# Fitting a minibinder to a Rhodococcus DUF4440 protein

The starting design was a 65-residue minibinder that rested its first helix along a helix of the target, a DUF4440 domain-containing protein from Rhodococcus. A loop and the beginning of its second helix covered the neighbouring surface.

Target: MTTPHELRPILDELMEFEPLFHRTRVAMSRDEFDAVVDPEFREIGASGARYTRDYVQSVVERRRLRGEVNDAAELGWRVDRPALSRIAPDTYLVTYRLAQAHRVTERSSIWRFTENRWSVLFHQGTVVESGLEA

Starting binder: MKTELERALEQYDREYEEAKRLARELYGDNPANIPPHPGSPPGSWLSFSDPDDLRQFLKWLKEQQ

Predicted complex (target, then binder):
């Protein structure tokens, strides 16, 4: 998937939020989460498990309260092949490959830009099986 | 009666503490000593990228006993 040249500035902007929830030194507070996560947000984990907004927010808050290392760069995670498509006038699909110590996943997020701010509507991970290259 | 969300989070918290305890019992306090595994260890060693990482790691840990 290639990103149209005119959309590259938007892709660069959105990659300041990805990997989702892991671009700050500590995990987001509830207020920070609510500022960037749409009320209808939901997530599908890399295993196929489905998670509601409230569940995801609560897990993020637990990571914060427990003082877990949160920043993707500090964790040694690597993002490859970021790409962006406009799927509606104010709505974008971001995809990228996320390499972690124990696995590689393909990630997709749906973002909407309204009222001069970004809101994430959806996130999904998919495990890349060992030996497969994308 | 507990809500569905409260039950899910209680289970997450139980699994978190169990994974932390079992990982330390099997491999000690240094996460670098844990062999290749699915999921990620809890706590300050590594953060989970998804909620299901914890479940995968805990399942794998139980298989190592």
């Amino acid at each position: 998937m290639t990103t149209p040249h005119e959309l590259r500035p938007i892709l660069d902007e959105l990659m300041e939020f990805e990997p989702l929830f892991h671009r700050t030194r500590v995990a987001m507070s509830r207020d920070e989460f609510d500022a960037v996560v749409d009320p209808e947000f939901r997530e599908i984990g890399a295993s196929g498990a489905r998670y509601t907004r409230d569940y995801v927010q609560s897990v993020v808050e637990r990571r914060r309260l427990r003082g877990e290392v949160n920043d993707a760069a500090e964790l040694g995670w690597r993002v490859d092949r970021p790409a962006l498509s406009r799927i509606a006038p104010d709505t974008y699909l971001v995809t990228y490959r996320l390499a972690q110590a124990h696995r590689v996943t393909e990630r997709s997020s749906i973002w909407r830009f309204t009222e001069n701010r970004w809101s994430v509507l959806f996130h999904q991970g998919t495990v890349v099986e060992s030996g497969l290259e994308a | 009666m507990k809500t569905e969300l409260e039950r899910a989070l209680e289970q997450y918290d139980r699994e978190y503490e169990e994974a932390k305890r079992l990982a330390r019992e099997l491999y000690g306090d240094n996460p670098a000593n844990i062999p290749p595994h699915p999921g990620s260890p809890p706590g300050s060693w590594l953060s989970f990228s998804d909620p299901d990482d914890l479940r995968q790691f805990l399942k794998w840990l139980k298989e190592q006993q």

Every structure and every effect on binding described here was computed, not measured.

On the binder's first helix, L5, A8 and L9 gathered around target Y55, and Y12 lay against target V59 and R62. Further along, D13 formed salt bridges with target R62 and R66, and Y16 reached target R66 and E68. In the binder's loop, S49 and D50 faced target R103 and its neighbours, while P51 rested on target Y51 and Y55. Binder D52 opened the second helix with hydrogen bonds to target A46 and S47.

Each variant was built on the running best, initially the starting design. Replacements always refer to binder residues.

## The first helix and the target's arginines

The first variant, D13->Y, put an aromatic ring in place of the aspartate paired with target R62 and R66. It was predicted to bind far less tightly than the running best. No reliable placement on the target emerged. Tyrosine is bulky and neutral, so the likely cost was the loss of a compact negative partner for the arginines.

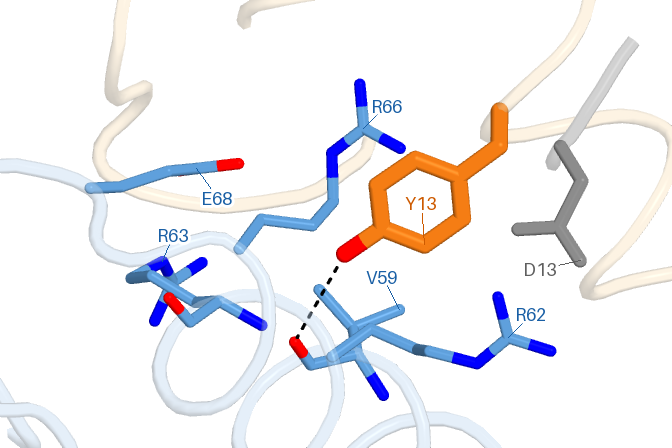
D13->Y near target R62 and R66, with the old side chain in gray, the new one in orange and target residues in blue. Only one of the repeated predictions is pictured each time, with dashes for its possible hydrogen bonds; the text goes by what most predictions agree on, which may be fewer bonds.

## The loop

P38->V + S40->M changed two loop residues that only grazed target H102. The model said the pair strengthened the interface, and it became the running best. Neither new residue held a lasting contact with the target. Elsewhere, binder S49 gained a hydrogen bond to target R107, binder D53 gained one to target Q100, and binder D52 bonded to target Y51 through its side chain instead of its backbone. The effect may have been indirect, and neither replacement could be credited alone.

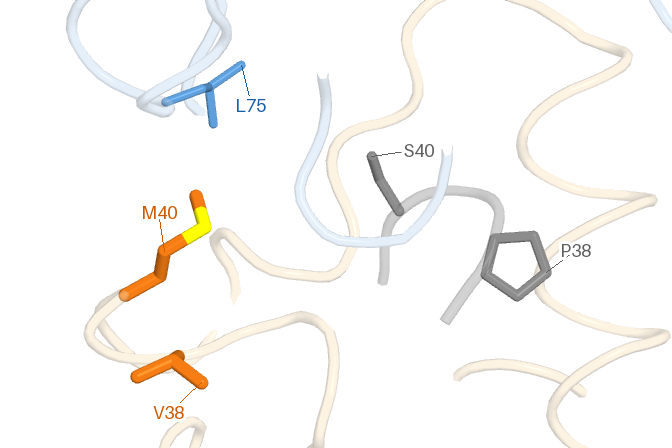
P38->V + S40->M with target L75, the old binder overlaid on the new pose.

S49->Q lengthened a residue that touched target W77 and hydrogen-bonded to target Q100, R103 and R107. Relative to the running best, it made the predicted interaction stronger, and it was carried forward with V38 and M40. Glutamine gave up serine's hydrogen bonds but lay against target H22 and W77, while its backbone bonded to target R63. Its longer reach probably suited those aromatic rings.

The binder also shifted. Its L5, A8 and L9 left target Y55, with L5 moving to target R30 and Q57, and A8 to target D54.

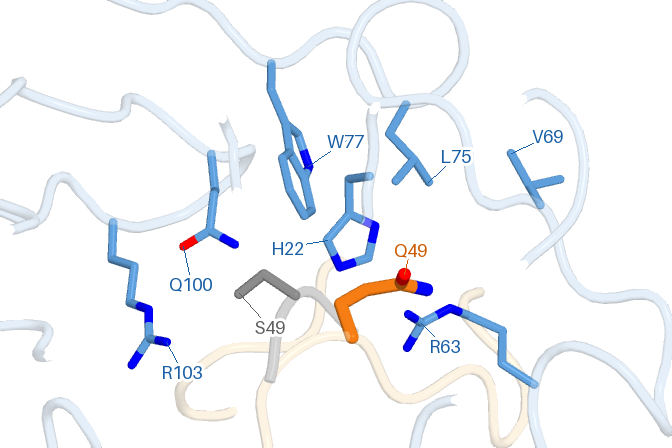
S49->Q among target H22, R63, W77, Q100 and R103.

## The two helices

E4->Y + L5->E altered a glutamate that brushed target D54 and the leucine now resting on target R30 and Q57. The change seemed to hurt predicted binding badly. The model could not settle on a bound arrangement. Losing leucine's nonpolar surface was a plausible cause, although this variant could not separate the two replacements.

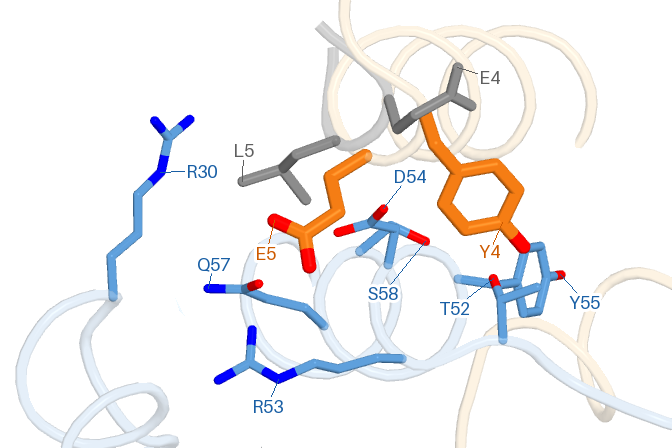
E4->Y + L5->E overlaid on the earlier pose, near target R30, D54 and Q57.

Q56->A trimmed a second-helix glutamine at the fringe of target S47 and R103. This variant was expected to bind much less tightly than the running best. The alanine touched target R103, but the binder slid back toward its starting arrangement: L5, A8 and L9 returned to target Y55, and the first helix's contacts with target R30, D54 and Q57 were lost. The local contacts did not explain so large a penalty.

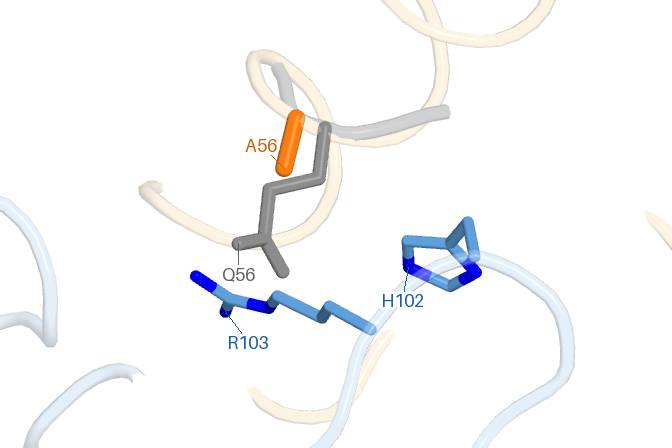
Q56->A beside target H102 and R103, the old binder overlaid on the new pose.

L5->D placed a short acid where leucine had met target R30 and Q57. According to the model, it greatly weakened the interface. There was no dependable pose to inspect. A nearby arginine might seem to invite an acid, but arginine and glutamine also have hydrocarbon stems, which leucine was probably better suited to cover.

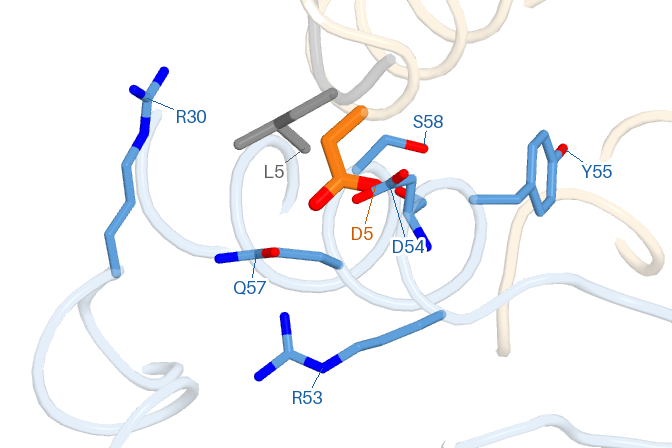
L5->D overlaid on the earlier pose, near target R30, D54 and Q57.

Y12->F removed just the hydroxyl from a ring lying against target Y55, V59 and R62. Compared with the running best, the computed interaction became far weaker. Phenylalanine kept target V59 and R62 but lost Y55, which binder L5, A8 and L9 occupied again. The hydroxyl may have helped position the helix, though it had shown no hydrogen bond to the target.

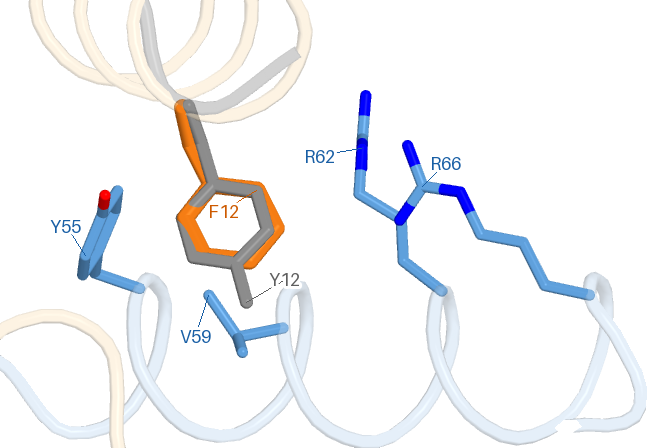
Y12->F with target Y55, V59 and R62, the old binder overlaid on the new pose.

## The first helix and the loop

Y12->D + P41->H replaced that same tyrosine along with a loop proline touching target A101. In the prediction, the change appeared to do considerable harm. Binder D12 hydrogen-bonded to target Y55, H41 met target V69, and the start of the first helix slid back onto target Y55. Aspartate could not cover target V59 and R62 as the ring had, which probably mattered, but the loop replacement may also have contributed.

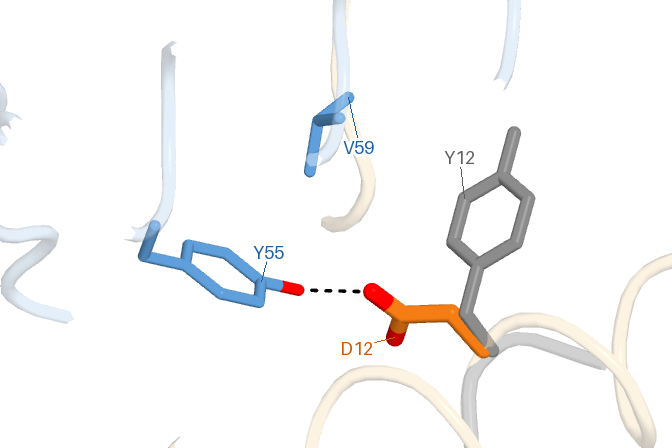
Y12->D beside target Y55 and V59, the old binder overlaid on the new pose.

L5->N swapped the leucine on target R30 and Q57 for a neutral, polar residue of similar size. The variant was predicted to bind far more weakly than the running best. Asparagine lay against target Y55 and bonded to its backbone. In the shifted pose, binder Y16 gained a hydrogen bond to target E68, but binder Y12 lost target Y55 and R62. This suggested that position 5 needed nonpolar bulk, and that charge alone had not explained the results with acids.

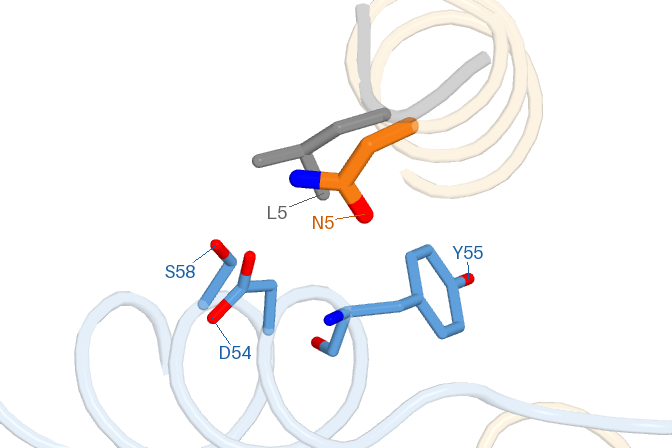
L5->N with target D54, Y55 and S58, the old binder overlaid on the new pose.

P41->W + S47->Y introduced aromatic rings where the binder's proline touched target A101 and its serine skimmed target E68. The model indicated a much weaker interface. Binder Y47 spread across target E68, V69 and L75, while W41 found no stable partner and the first helix returned to target Y55. Removing the proline may have disturbed the loop, although neither variant at position 41 tested that alone.

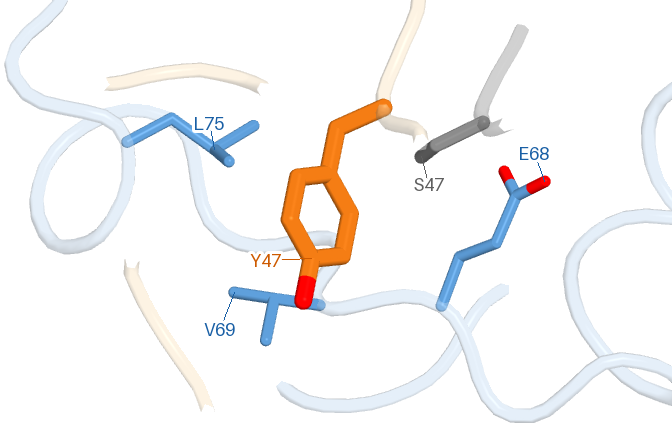
S47->Y with target E68, V69 and L75.

H37->K changed a loop histidine that had no consistent contact with the target. Relative to the running best, it made the modelled interaction far weaker. Yet lysine touched target A101 and H102 and formed hydrogen bonds with their backbone. The first helix again slid onto target Y55, so the new attachment may have come at the expense of the overall fit.

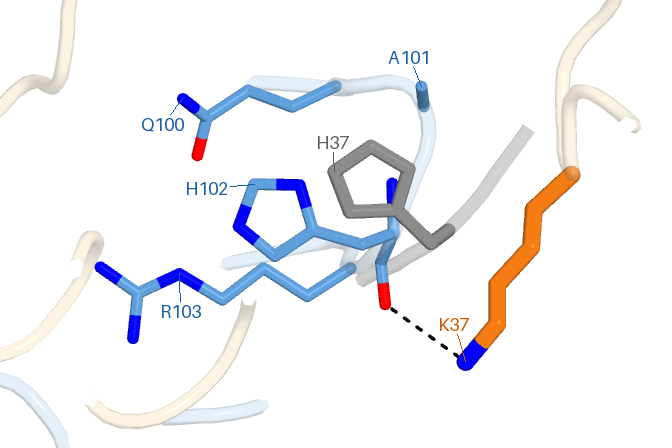
H37->K near target A101 and H102, the old binder overlaid on the new pose.

## The start of the second helix and the loop before it

D52->A removed a carboxylate that nestled against target G45, S47 and Y51, hydrogen-bonding to the target's backbone at A46 and S47 and its side chains at S47 and Y51. The change seemed to hurt predicted binding severely. Alanine was left with a bond from its backbone to target Y51, and the first helix moved back to target Y55. A methyl group cannot accept hydrogen bonds, so losing that network was the likely cause.

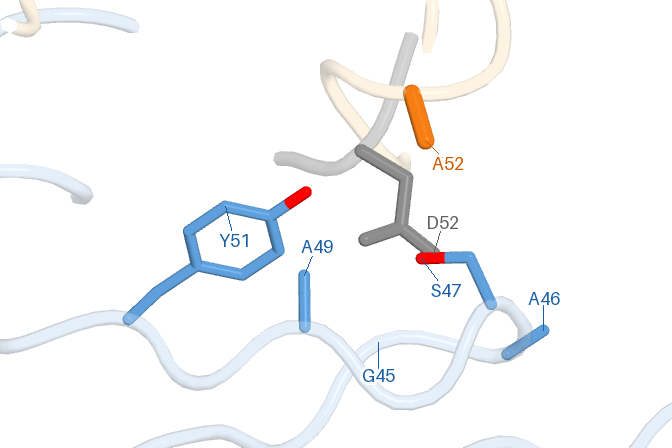
D52->A among target G45, A46, S47 and Y51.

V38->P restored the original proline in place of a valine with no persistent target contact. This variant was expected to bind more tightly than the running best and took its place, leaving S40->M and S49->Q as the replacements carried forward. Proline only brushed target H102, so contacts offered little explanation, though its rigid ring may have steadied the loop. The result hinted that M40 had supplied the earlier paired gain, but Q49 had changed the context since then.

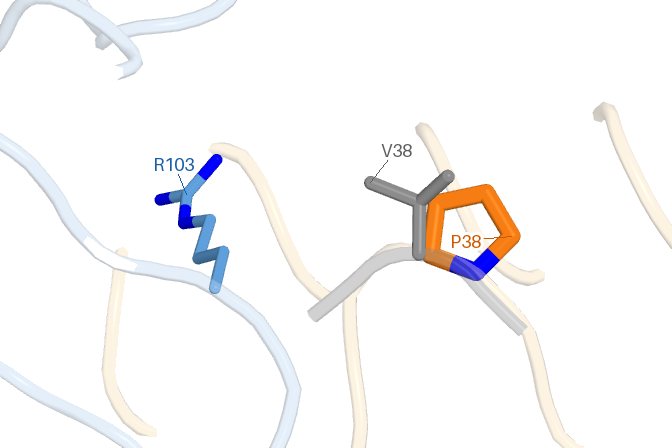
V38->P shown with target R103.

## Around the target's charged residues

Y16->Q exchanged the ring resting on target R66 for a flexible amide. The model said this weakened the interface sharply. Glutamine hydrogen-bonded to target R66 and E68, while binder L5, A8 and L9 fell back onto target Y55. A broad ring against the arginine apparently served better than hydrogen bonds for which water could compete.

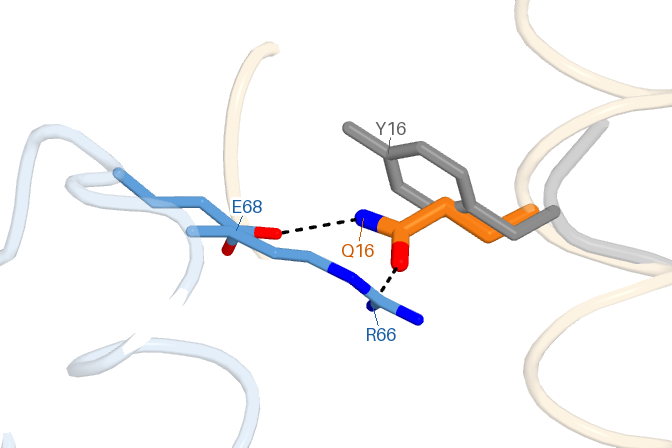
Y16->Q with target R66 and E68, the old binder overlaid on the new pose.

D50->N neutralized an aspartate that sat near the like-charged target E43, hydrogen-bonded to target Q100 and formed salt bridges with target R103 and R107. Against the running best, the predicted interaction came out far weaker. Asparagine made only glancing contact with target E43, R63 and R107, and the first helix slipped back to target Y55. Attraction to the arginines probably outweighed any repulsion from the glutamate.

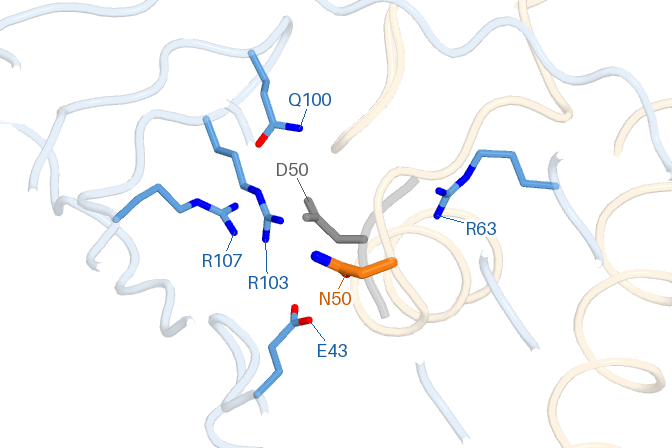
D50->N among target E43, Q100, R103 and R107.

A8->D + Y16->Q changed the alanine against target D54 together with the tyrosine on target R66. The pair appeared to cost a great deal of predicted binding. Binder Q16 again bonded to target R66 and E68, and D8 moved to target Y55, which binder Y12 lost. Repulsion from target D54 was plausible, but Y16->Q had been very damaging by itself, so the aspartate's share remained unclear.

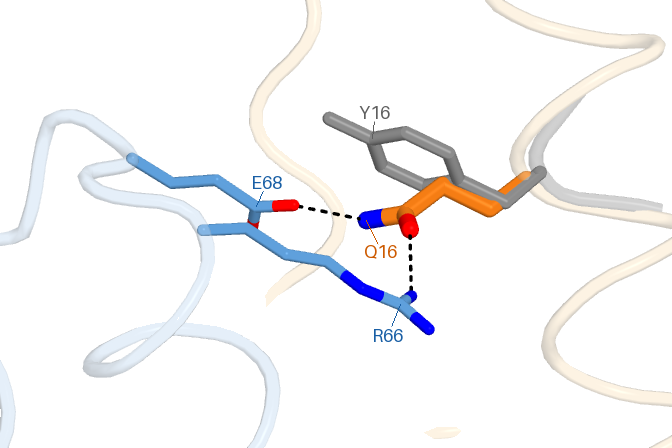
Y16->Q in the paired variant, with target R66 and E68 and the old binder overlaid on the new pose.

L5->A + G39->L shortened the leucine touching target R30, D54 and Q57, and added a side chain to a glycine at the edge of target H102. The variant was predicted to bind much less tightly than the running best. It yielded no trustworthy pose. Lost nonpolar bulk would fit the other results at position 5, though restricting the flexible glycine could also have mattered.

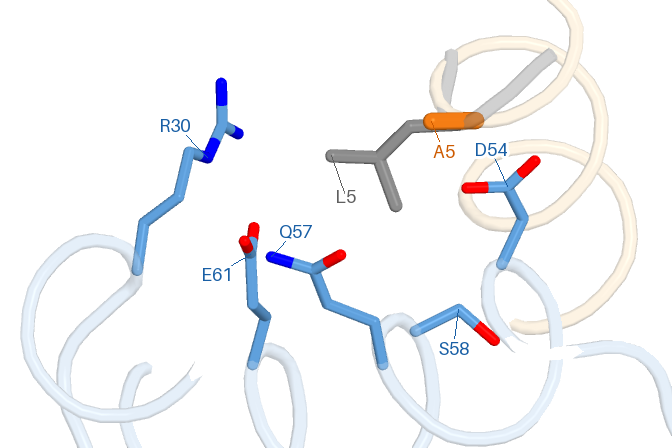
L5->A overlaid on the earlier pose, near target R30, D54 and Q57.

D13->W + G39->E replaced the aspartate bridging target R62 and R66, along with the same glycine near target H102. The model pointed to a far weaker interface and could not place the binder with any certainty. As with D13->Y, trading the acid for a ring was a likely cause. The effect of replacing G39 was never isolated.

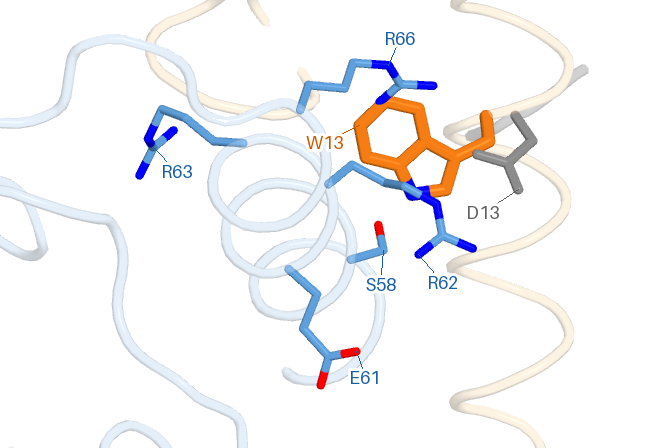
D13->W overlaid on the earlier pose, near target R62 and R66.

## The whole interface

The best design overall was the one produced by V38->P, which differed from the start by S40->M + S49->Q. It was predicted to bind far better than the starting design, and its interface was modelled with confidence.

Final binder: MKTELERALEQYDREYEEAKRLARELYGDNPANIPPHPGMPPGSWLSFQDPDDLRQFLKWLKEQQ

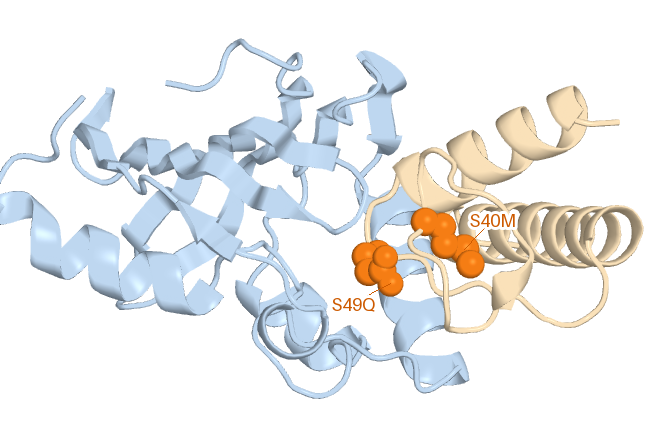
The final complex, with the target in pale blue, the binder in pale orange and the side chains from S40->M + S49->Q as orange spheres.

On the binder's first helix, the predictions favored a nonpolar leucine at position 5 against target R30, D54 and Q57, tyrosines at 12 and 16 along the target's helix, and aspartate at 13 for target R62 and R66. Around the loop's end, they favored glutamine at 49 against target H22 and W77, a negative charge at 50 for target R103 and R107, and aspartate at 52 to hydrogen-bond with target A46, S47 and Y51. Binder H37, P38 and Q56 were preferred to the alternatives tried despite little direct contact, while the evidence for M40 was indirect.

The predictions argued against polar residues at binder position 5, neutral replacements for those aspartates, and even the removal of the hydroxyl from binder Y12. They also gave little reward for new local contacts when the start of the first helix slid back onto target Y55, favoring designs that kept it beside target R30, D54 and Q57.